The binder covers a patch of short strands and connecting loops on a CHC2 zinc finger domain-containing protein from Bacteroidales. Aromatic side chains and glycines make up one part of this surface, while charged residues and serines make up another.

Target sequence: MMNIEHIKSLSLKDYLANKGYYPVKEYTTYGMYRSPFREESSPSFKVDYRANLWYDFGRGEGGSIIDLVMKLHGCTLSQSIGLLENRVRLALLRRTTLNDR

Starting binder, an 82-residue minibinder: MDLFEEARRLLRRDVRRLLETEDSEEAIEQVRRRYLEFLRSMKRDPQYRHFFEGMDEEDFRWFADNYADTVRELLREARRRR

Structure prediction before any mutation:
């Protein structure tokens, strides 16, 4: 089991890309996305790449990758950690398989 | 006090007030304006202005429109449970 600090360090940008979300406007230190919580024509969801935190200006809230997973899946803290741990394990397995070829 | 905590406090306050009184489009418009001023004031604040670098007034108006929609949605949900 990975500790919570390692899980919090998992890239929000990479996580969102794996979910099909890409920045509409991008700068060196942050990106503006269409919110994963609603349909919208202009971006209102900020991802700070340095802090690895998000902020949804339309909801007036933000947080870490753990908070995002909890809200997107409607799940508990424990469940969100489990989902993120599984994603890391699958990523490591894929790297090992590719290297064996 | 961080920005996320202050923003959460404002949302909870706005929804509570509208639930305790009769909400109207005029009341929701006042909530939108207060949120817009919150964003403007945070951009002027030296502690928070870097968070808003690259954002302009048009962005803030869009954010406030979405915030008003969030408030409407939360009110609708709260009333369905009654």
């Amino acid at each position: 089991m990975m500790n919570i600090e390692h899980i919090k360090s998992l890239s929000l940008k990479d996580y969102l890309a794996n979910k099909g979300y890409y920045p509409v406007k991008e700068y060196t230190t942050y990106g503006m996305y269409r919110s994963p919580f609603r349909e919208e024509s202009s971006p209102s969801f900020k991802v700070d790449y340095r802090a690895n935190l998000w902020y949804d200006f339309g909801r007036g809230e933000g947080g870490s990758i753990i908070d995002l997973v909890m809200k997107l899946h409607g799940c508990t803290l424990s469940q969100s950690i489990g989902l993120l741990e599984n994603r890391v394990r699958l990523a490591l397995l894929r790297r090992t398989t590719l290297n064996d070829r | 006090m961080d920005l996320f905590e202050e923003a959460r406090r404002l949302l909870r306050r706005d929804v509570r007030r509208l639930l305790e009184t009769e909400d109207s489009e005029e009341a929701i418009e006042q909530v939108r304006r207060r949120y817009l001023e919150f964003l403007r004031s945070m951009k002027r604040d030296p502690q928070y202005r870097h968070f808003f670098e690259g954002m302009d007034e048009e962005d803030f108006r869009w954010f406030a429109d979405n915030y008003a929609d969030t408030v409407r949605e939360l009110l609708r949900e709260a009333r369905r449970r009654r």

The target's strands present Tyr30, Met32, Lys46 and Tyr55, and its loops supply Arg38, Glu40, Ser42 and Phe57. Each mutant is built on the incumbent, the best design so far, and compared with it. All structures and binding outcomes here are computed predictions, not measurements.

## Gly54Thr and Tyr67Leu

The binder's loop residue Gly54 grazes the target's Tyr27 and Tyr30, while Tyr67 in helix 3 brushes the target's Phe57, Gly58 and Gly60. The mutant is a far poorer predicted binder, with no reliable placement on the target. The loop may need glycine's flexibility, or the tyrosine may support the fold, but the two effects cannot be separated.

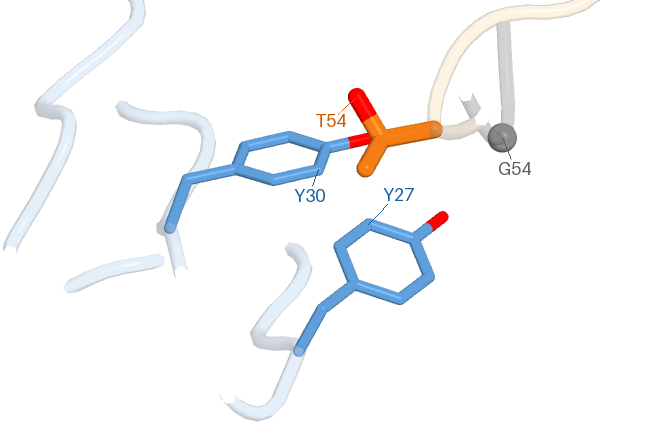
Gly54Thr is overlaid on the incumbent's pose near Tyr27 and Tyr30, with the old residue gray, the new one orange and target residues blue. Only one of the repeated predictions is pictured each time, with dashes for its possible hydrogen bonds; the text follows the consensus of the predictions, so the two can differ.

## Phe52Asp

Phe52, in the same binder loop, rests against the target's Phe57. Aspartate makes a much poorer predicted binder, whose position on the target is uncertain. A charged carboxylate is probably a bad substitute for a ring in this hydrophobic contact.

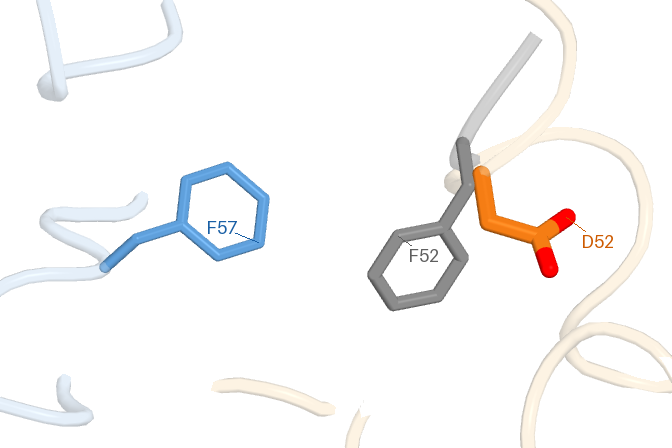
Phe52Asp is overlaid on the incumbent's pose beside the target's Phe57.

## Trp62Asp

Trp62 in helix 3 lies against the target's Glu40 and Ser42 and hydrogen-bonds to the Ser42 backbone. This mutant is a better predicted binder and becomes the incumbent. Asp62 touches only Ser42, but the binder's Asn66 now fits against Glu40 and gains hydrogen bonds involving the backbone at Arg38 and Ser42. Removing the bulky indole may let Asn66 settle into this polar loop.

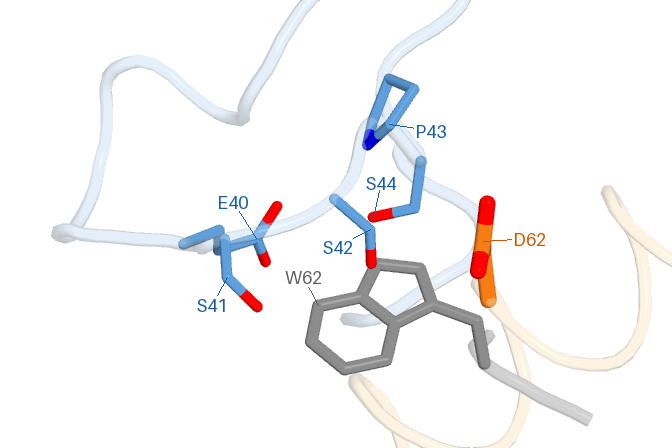
Trp62Asp is shown with target residues Glu40 through Ser44.

## Phe4Arg and Asn66Gly

Phe4 in helix 1 covers the target's Tyr55, Phe57, Gly60 and Glu61. The binder's Asn66 hydrogen-bonds with the target's Arg38, Glu40, Ser42 and Ser44. Changing both gives a far poorer predicted binder.

Arg4 touches the target's Tyr55, Glu61 and Gly62, while Gly66 makes only faint contact. The binder's Glu73 also loses its salt bridges to the target's Arg38 and Arg59. The missing polar network is a plausible cause, though either mutation could contribute.

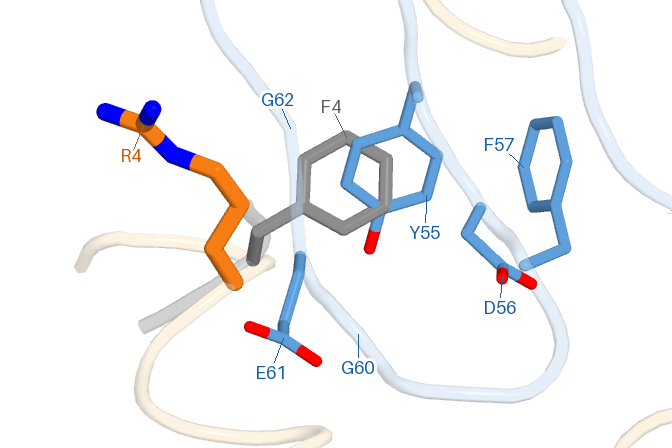
Phe4Arg is shown with the target's Tyr55, Phe57, Glu61 and Gly62.

## Phe4Leu

Here the binder's Phe4 changes alone, giving up the ring that lies across the target's Tyr55 and Phe57. Predicted binding is about the same, so the incumbent stays. Leu4 touches the target's Tyr55, Glu61 and Gly62, which suggests that this position needs neither an aromatic ring nor contact with Phe57.

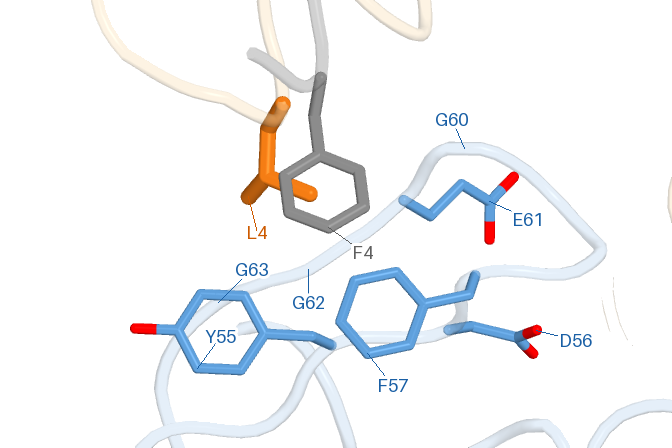
Phe4Leu is shown with the target's Tyr55, Phe57 and Gly60 through Gly63.

## Met55Phe and Asn66Ser

The binder's loop residue Met55 nestles among the target's Tyr30, Lys46 and Phe57, and Asn66 bonds to the target between Arg38 and Ser44. The result is a much poorer predicted binder.

Phe55 meets the target's Met32 and Phe57, but Ser66 hardly reaches the surface, and the binder's Thr70 and Glu73 both release Arg38. Serine may be too short to replace asparagine, and the rigid ring may also fit badly.

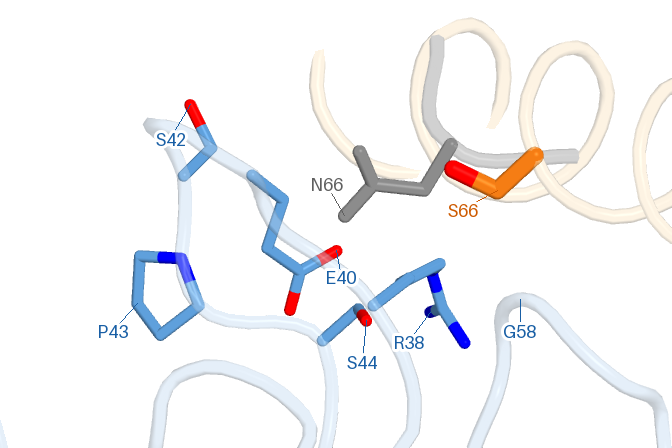
Asn66Ser is shown with the target's Arg38, Glu40, Ser42 and Ser44.

## Phe51Tyr

The binder's loop residue Phe51 leans on the target's Tyr55 and makes a backbone hydrogen bond to Lys46. Adding a hydroxyl yields a better predicted binder, and the mutation is carried forward. Tyr51 keeps the same partners, and the binder's Met55 gains contact with the target's Met32. No new bond to the hydroxyl appears, so the contacts do not clearly explain the gain.

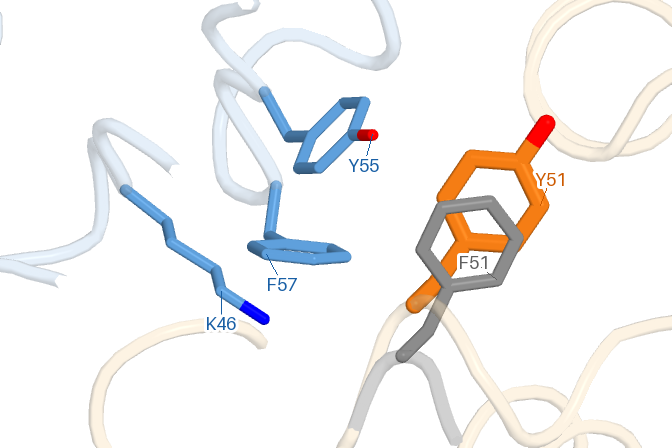
Phe51Tyr is shown with the target's Lys46, Tyr55 and Phe57.

## Phe4Glu

An acid replaces the binder's Phe4, which spans the target's Tyr55, Phe57, Gly60 and Glu61. The mutant is a comparable predicted binder and is not kept. Glu4 touches only Glu61, while the binder's Leu3 and Ala7 close against Tyr55 and Gly60, respectively. These neighbors may compensate for the lost ring.

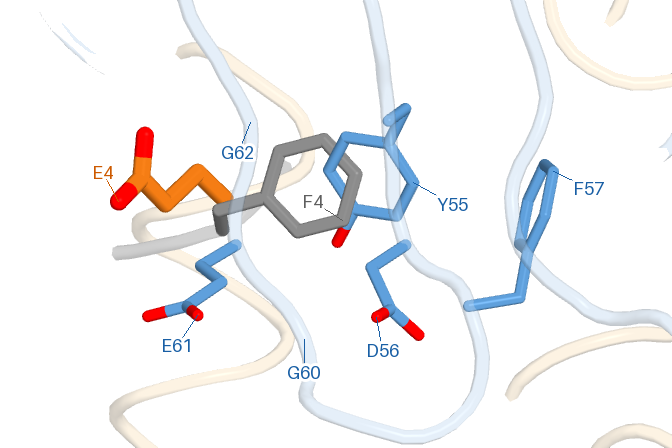
Phe4Glu is shown with the target's Tyr55, Phe57, Gly60 and Glu61.

## Thr70Asp

Thr70 in helix 3 hydrogen-bonds to the target's Arg38 and to the backbone of Gly58. With aspartate, the design is a far poorer predicted binder.

Asp70 does form salt bridges with the target's Arg38 and Arg59. However, the Gly58 bond disappears, the binder's Asn66 and Glu73 lose their bonds to Arg38, and Asn66 fits less closely against Ser44. The new charge seems to compete for an arginine that is already well engaged.

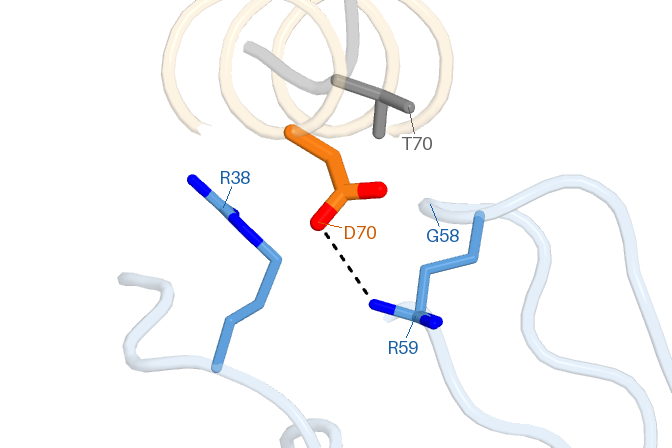
Thr70Asp is shown with the target's Arg38, Gly58 and Arg59.

## Met55Trp

The binder's Met55 now sits among the target's Met32, Lys46 and Phe57. Tryptophan produces a much poorer predicted binder that cannot be placed with confidence. A space that suits a slender, flexible chain probably cannot take a rigid indole.

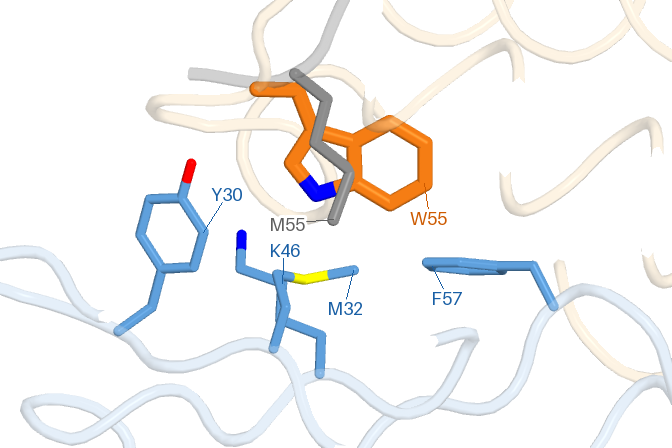
Met55Trp is shown with the target's Tyr30, Met32, Lys46 and Phe57.

## Phe4Ala

This mutation trims the binder's Phe4 to a methyl group, removing the ring from the target's Tyr55, Phe57, Gly60 and Glu61. Predicted binding is essentially unchanged, and the incumbent stands. Ala4 only skims the surface, while the binder's Leu3 takes up contact with Tyr55. The phenylalanine appears dispensable despite its broad footprint.

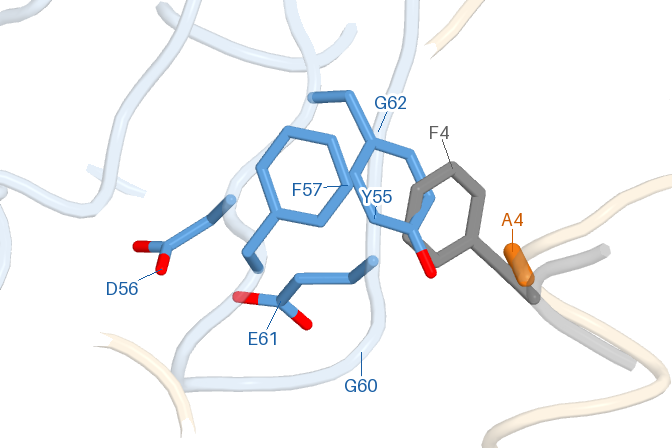
Phe4Ala is shown with the target's Tyr55, Phe57 and Gly60 through Gly62.

## Asp69Trp

Asp69 in helix 3 makes only glancing contact with the target's Arg38. The mutant is a poorer predicted binder, even though Trp69 lies against that arginine. Losing a negative charge near Arg38 may cost more than the added contact returns.

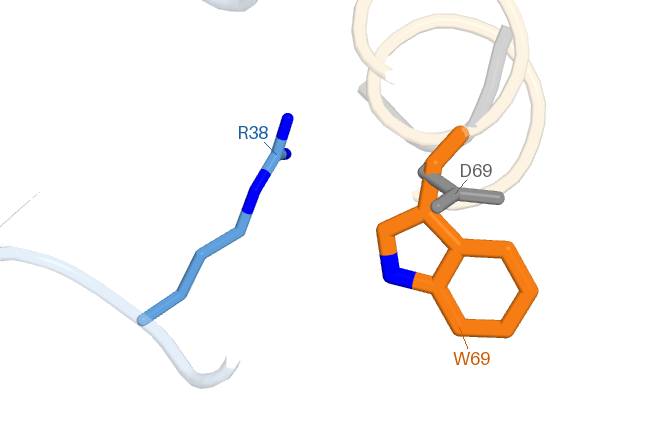
Asp69Trp is shown beside the target's Arg38.

## Phe4Met and Ala7Ile

In helix 1, Phe4 contacts the target's Tyr55, Phe57, Gly60 and Glu61, while Ala7 scarcely reaches Gly60. Together the mutations give a better predicted binder, which becomes the incumbent.

Met4 retains the ring's partners, and Ile7 fits against Phe57 and Gly60. The binder's Arg8 gains a hydrogen bond to the Gly60 backbone, although Met55 leaves the target's Met32. Isoleucine plausibly fills space that alanine leaves empty, but neither mutation is tested alone.

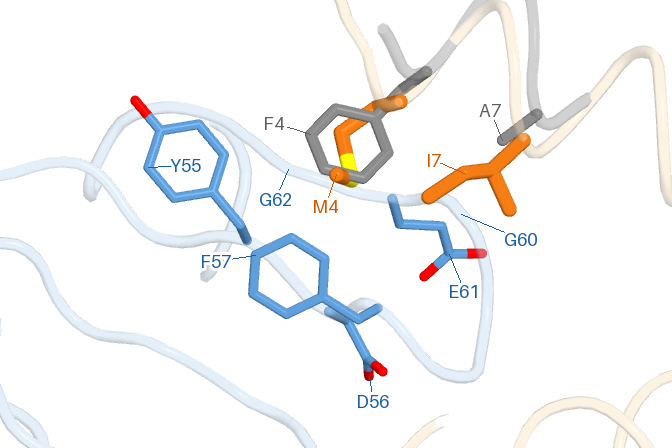
Phe4Met and Ala7Ile are shown with the target's Tyr55, Phe57, Gly60 and Glu61.

## Asp69Trp on the new incumbent

With helix 1 changed, the binder's Asp69 still just brushes the target's Arg38. Tryptophan again makes a poorer predicted binder. It rests on Arg38 as before, consistent with a preference for the small acid in both backgrounds.

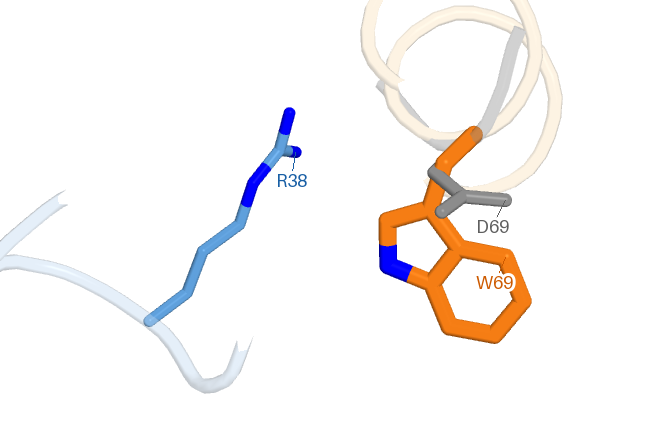
Asp69Trp is shown next to the target's Arg38.

## Phe63Leu and Asn66Gly

Phe63 in helix 3 contacts the target's Met32, Ser44 and Phe57, one turn from Asn66 and its hydrogen bonds. This pair gives a poorer predicted binder.

Leu63 keeps Ser44 and Phe57 but misses Met32, and Gly66 loses the asparagine's bonds. The binder's loop rearranges its backbone bonds, and its Leu3 and Met55 leave Phe57. Losing Asn66 is again a plausible cause, though the leucine may share responsibility.

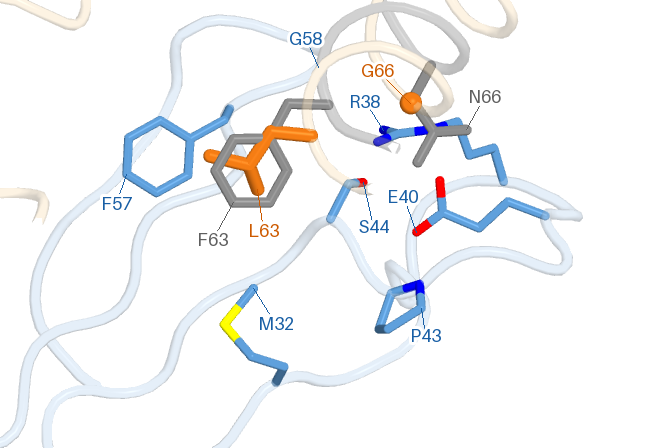
Phe63Leu and Asn66Gly are shown with the target's Met32, Arg38, Glu40, Ser44 and Phe57.

## Asp62Leu and Asn66Glu

The binder's Asp62 touches the target's Ser42, beside the bonds that Asn66 makes to Arg38, Glu40, Ser42 and Ser44. This mutant is a far poorer predicted binder.

Leu62 contacts the target's Ser42 and Pro43. Glu66 forms a salt bridge with Arg38, but it lacks the amide's hydrogen bonds and sits close to the target's Glu40. Charge repulsion may contribute, as may placing leucine against a polar loop.

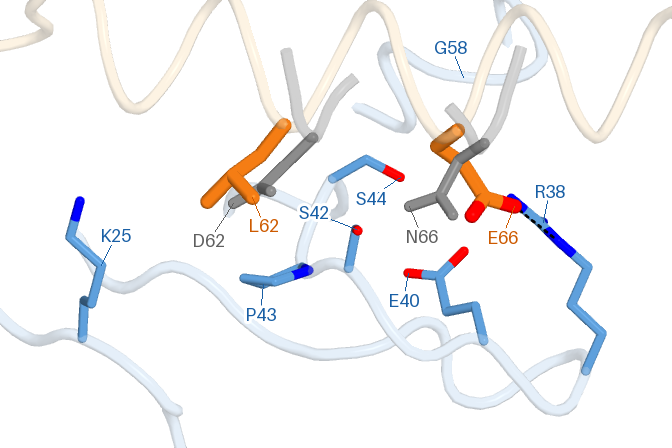
Asp62Leu and Asn66Glu are shown with the target's Arg38, Glu40 and Ser42 through Ser44.

## Phe63Ile

The binder's Phe63, which rests on the target's Met32, Ser44 and Phe57, now changes alone. The mutant is about as good a predicted binder as the incumbent and is not adopted. Ile63 keeps the same partners while other contacts shift, suggesting that hydrophobic bulk matters more here than aromaticity.

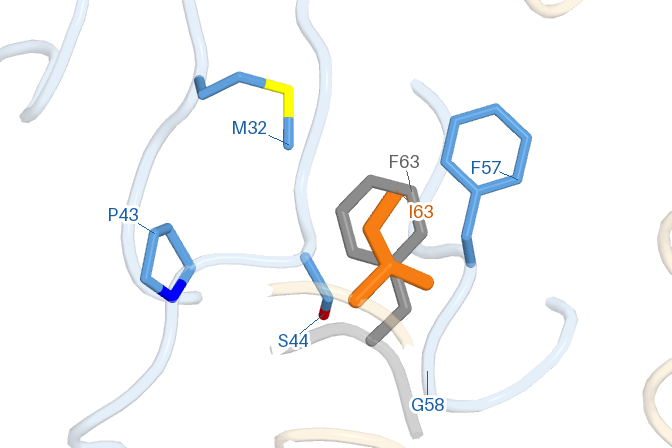
Phe63Ile is shown with the target's Met32, Ser44 and Phe57.

## Glu53Lys

The binder's loop residue Glu53 makes a backbone hydrogen bond to the target's Tyr30. Reversing its charge leaves predicted binding about level, so the incumbent remains. Lys53 only grazes Tyr30, which suggests that neither this bond nor the negative charge is essential.

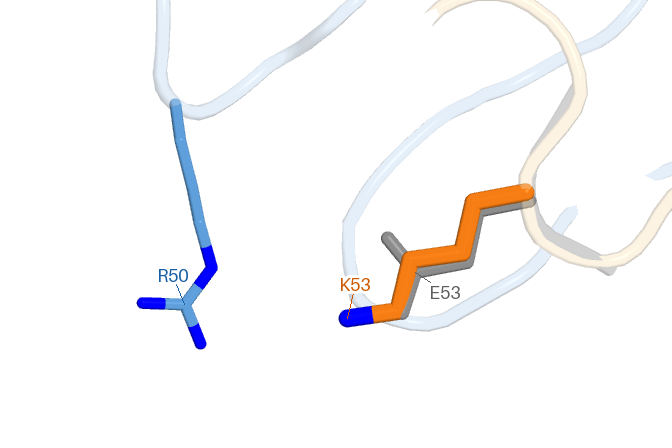
Glu53Lys is shown with the target's Arg50.

## What the predictions favor

The best design carries Phe4Met, Ala7Ile, Phe51Tyr and Trp62Asp. It is a far better predicted binder than the starting design, and its interface is modelled with confidence.

Final binder: MDLMEEIRRLLRRDVRRLLETEDSEEAIEQVRRRYLEFLRSMKRDPQYRHYFEGMDEEDFRDFADNYADTVRELLREARRRR

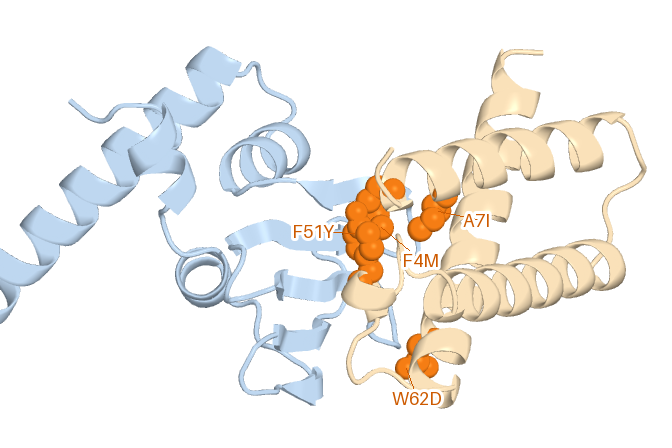
The final complex shows the target in pale blue and the binder in pale orange, with side chains that differ from the start as orange spheres.

The predictions favor a hydrophobic cluster around the target's Phe57. On the binder, that means phenylalanine at 52, flexible methionine at 55, tyrosine at 51, and phenylalanine or isoleucine at 63. Met4 and Ile7 help as a pair, although position 4 alone tolerates varied side chains, and position 53 accepts either charge.

Toward the target's Arg38, Glu40 and Ser42, the predictions favor compact polar residues on the binder: Asp62, Asn66, Asp69 and Thr70, with Glu73 reaching the target's Arg38 and Arg59. Every mutant that replaces Asn66 is a poorer predicted binder, though each also carries a second mutation.

The choices to avoid are tryptophan at binder positions 55, 62 and 69, aspartate at 52 and 70, and the combination of Gly54Thr with Tyr67Leu. On this surface, the predictions do not favor a new salt bridge that comes at the expense of existing hydrogen bonds.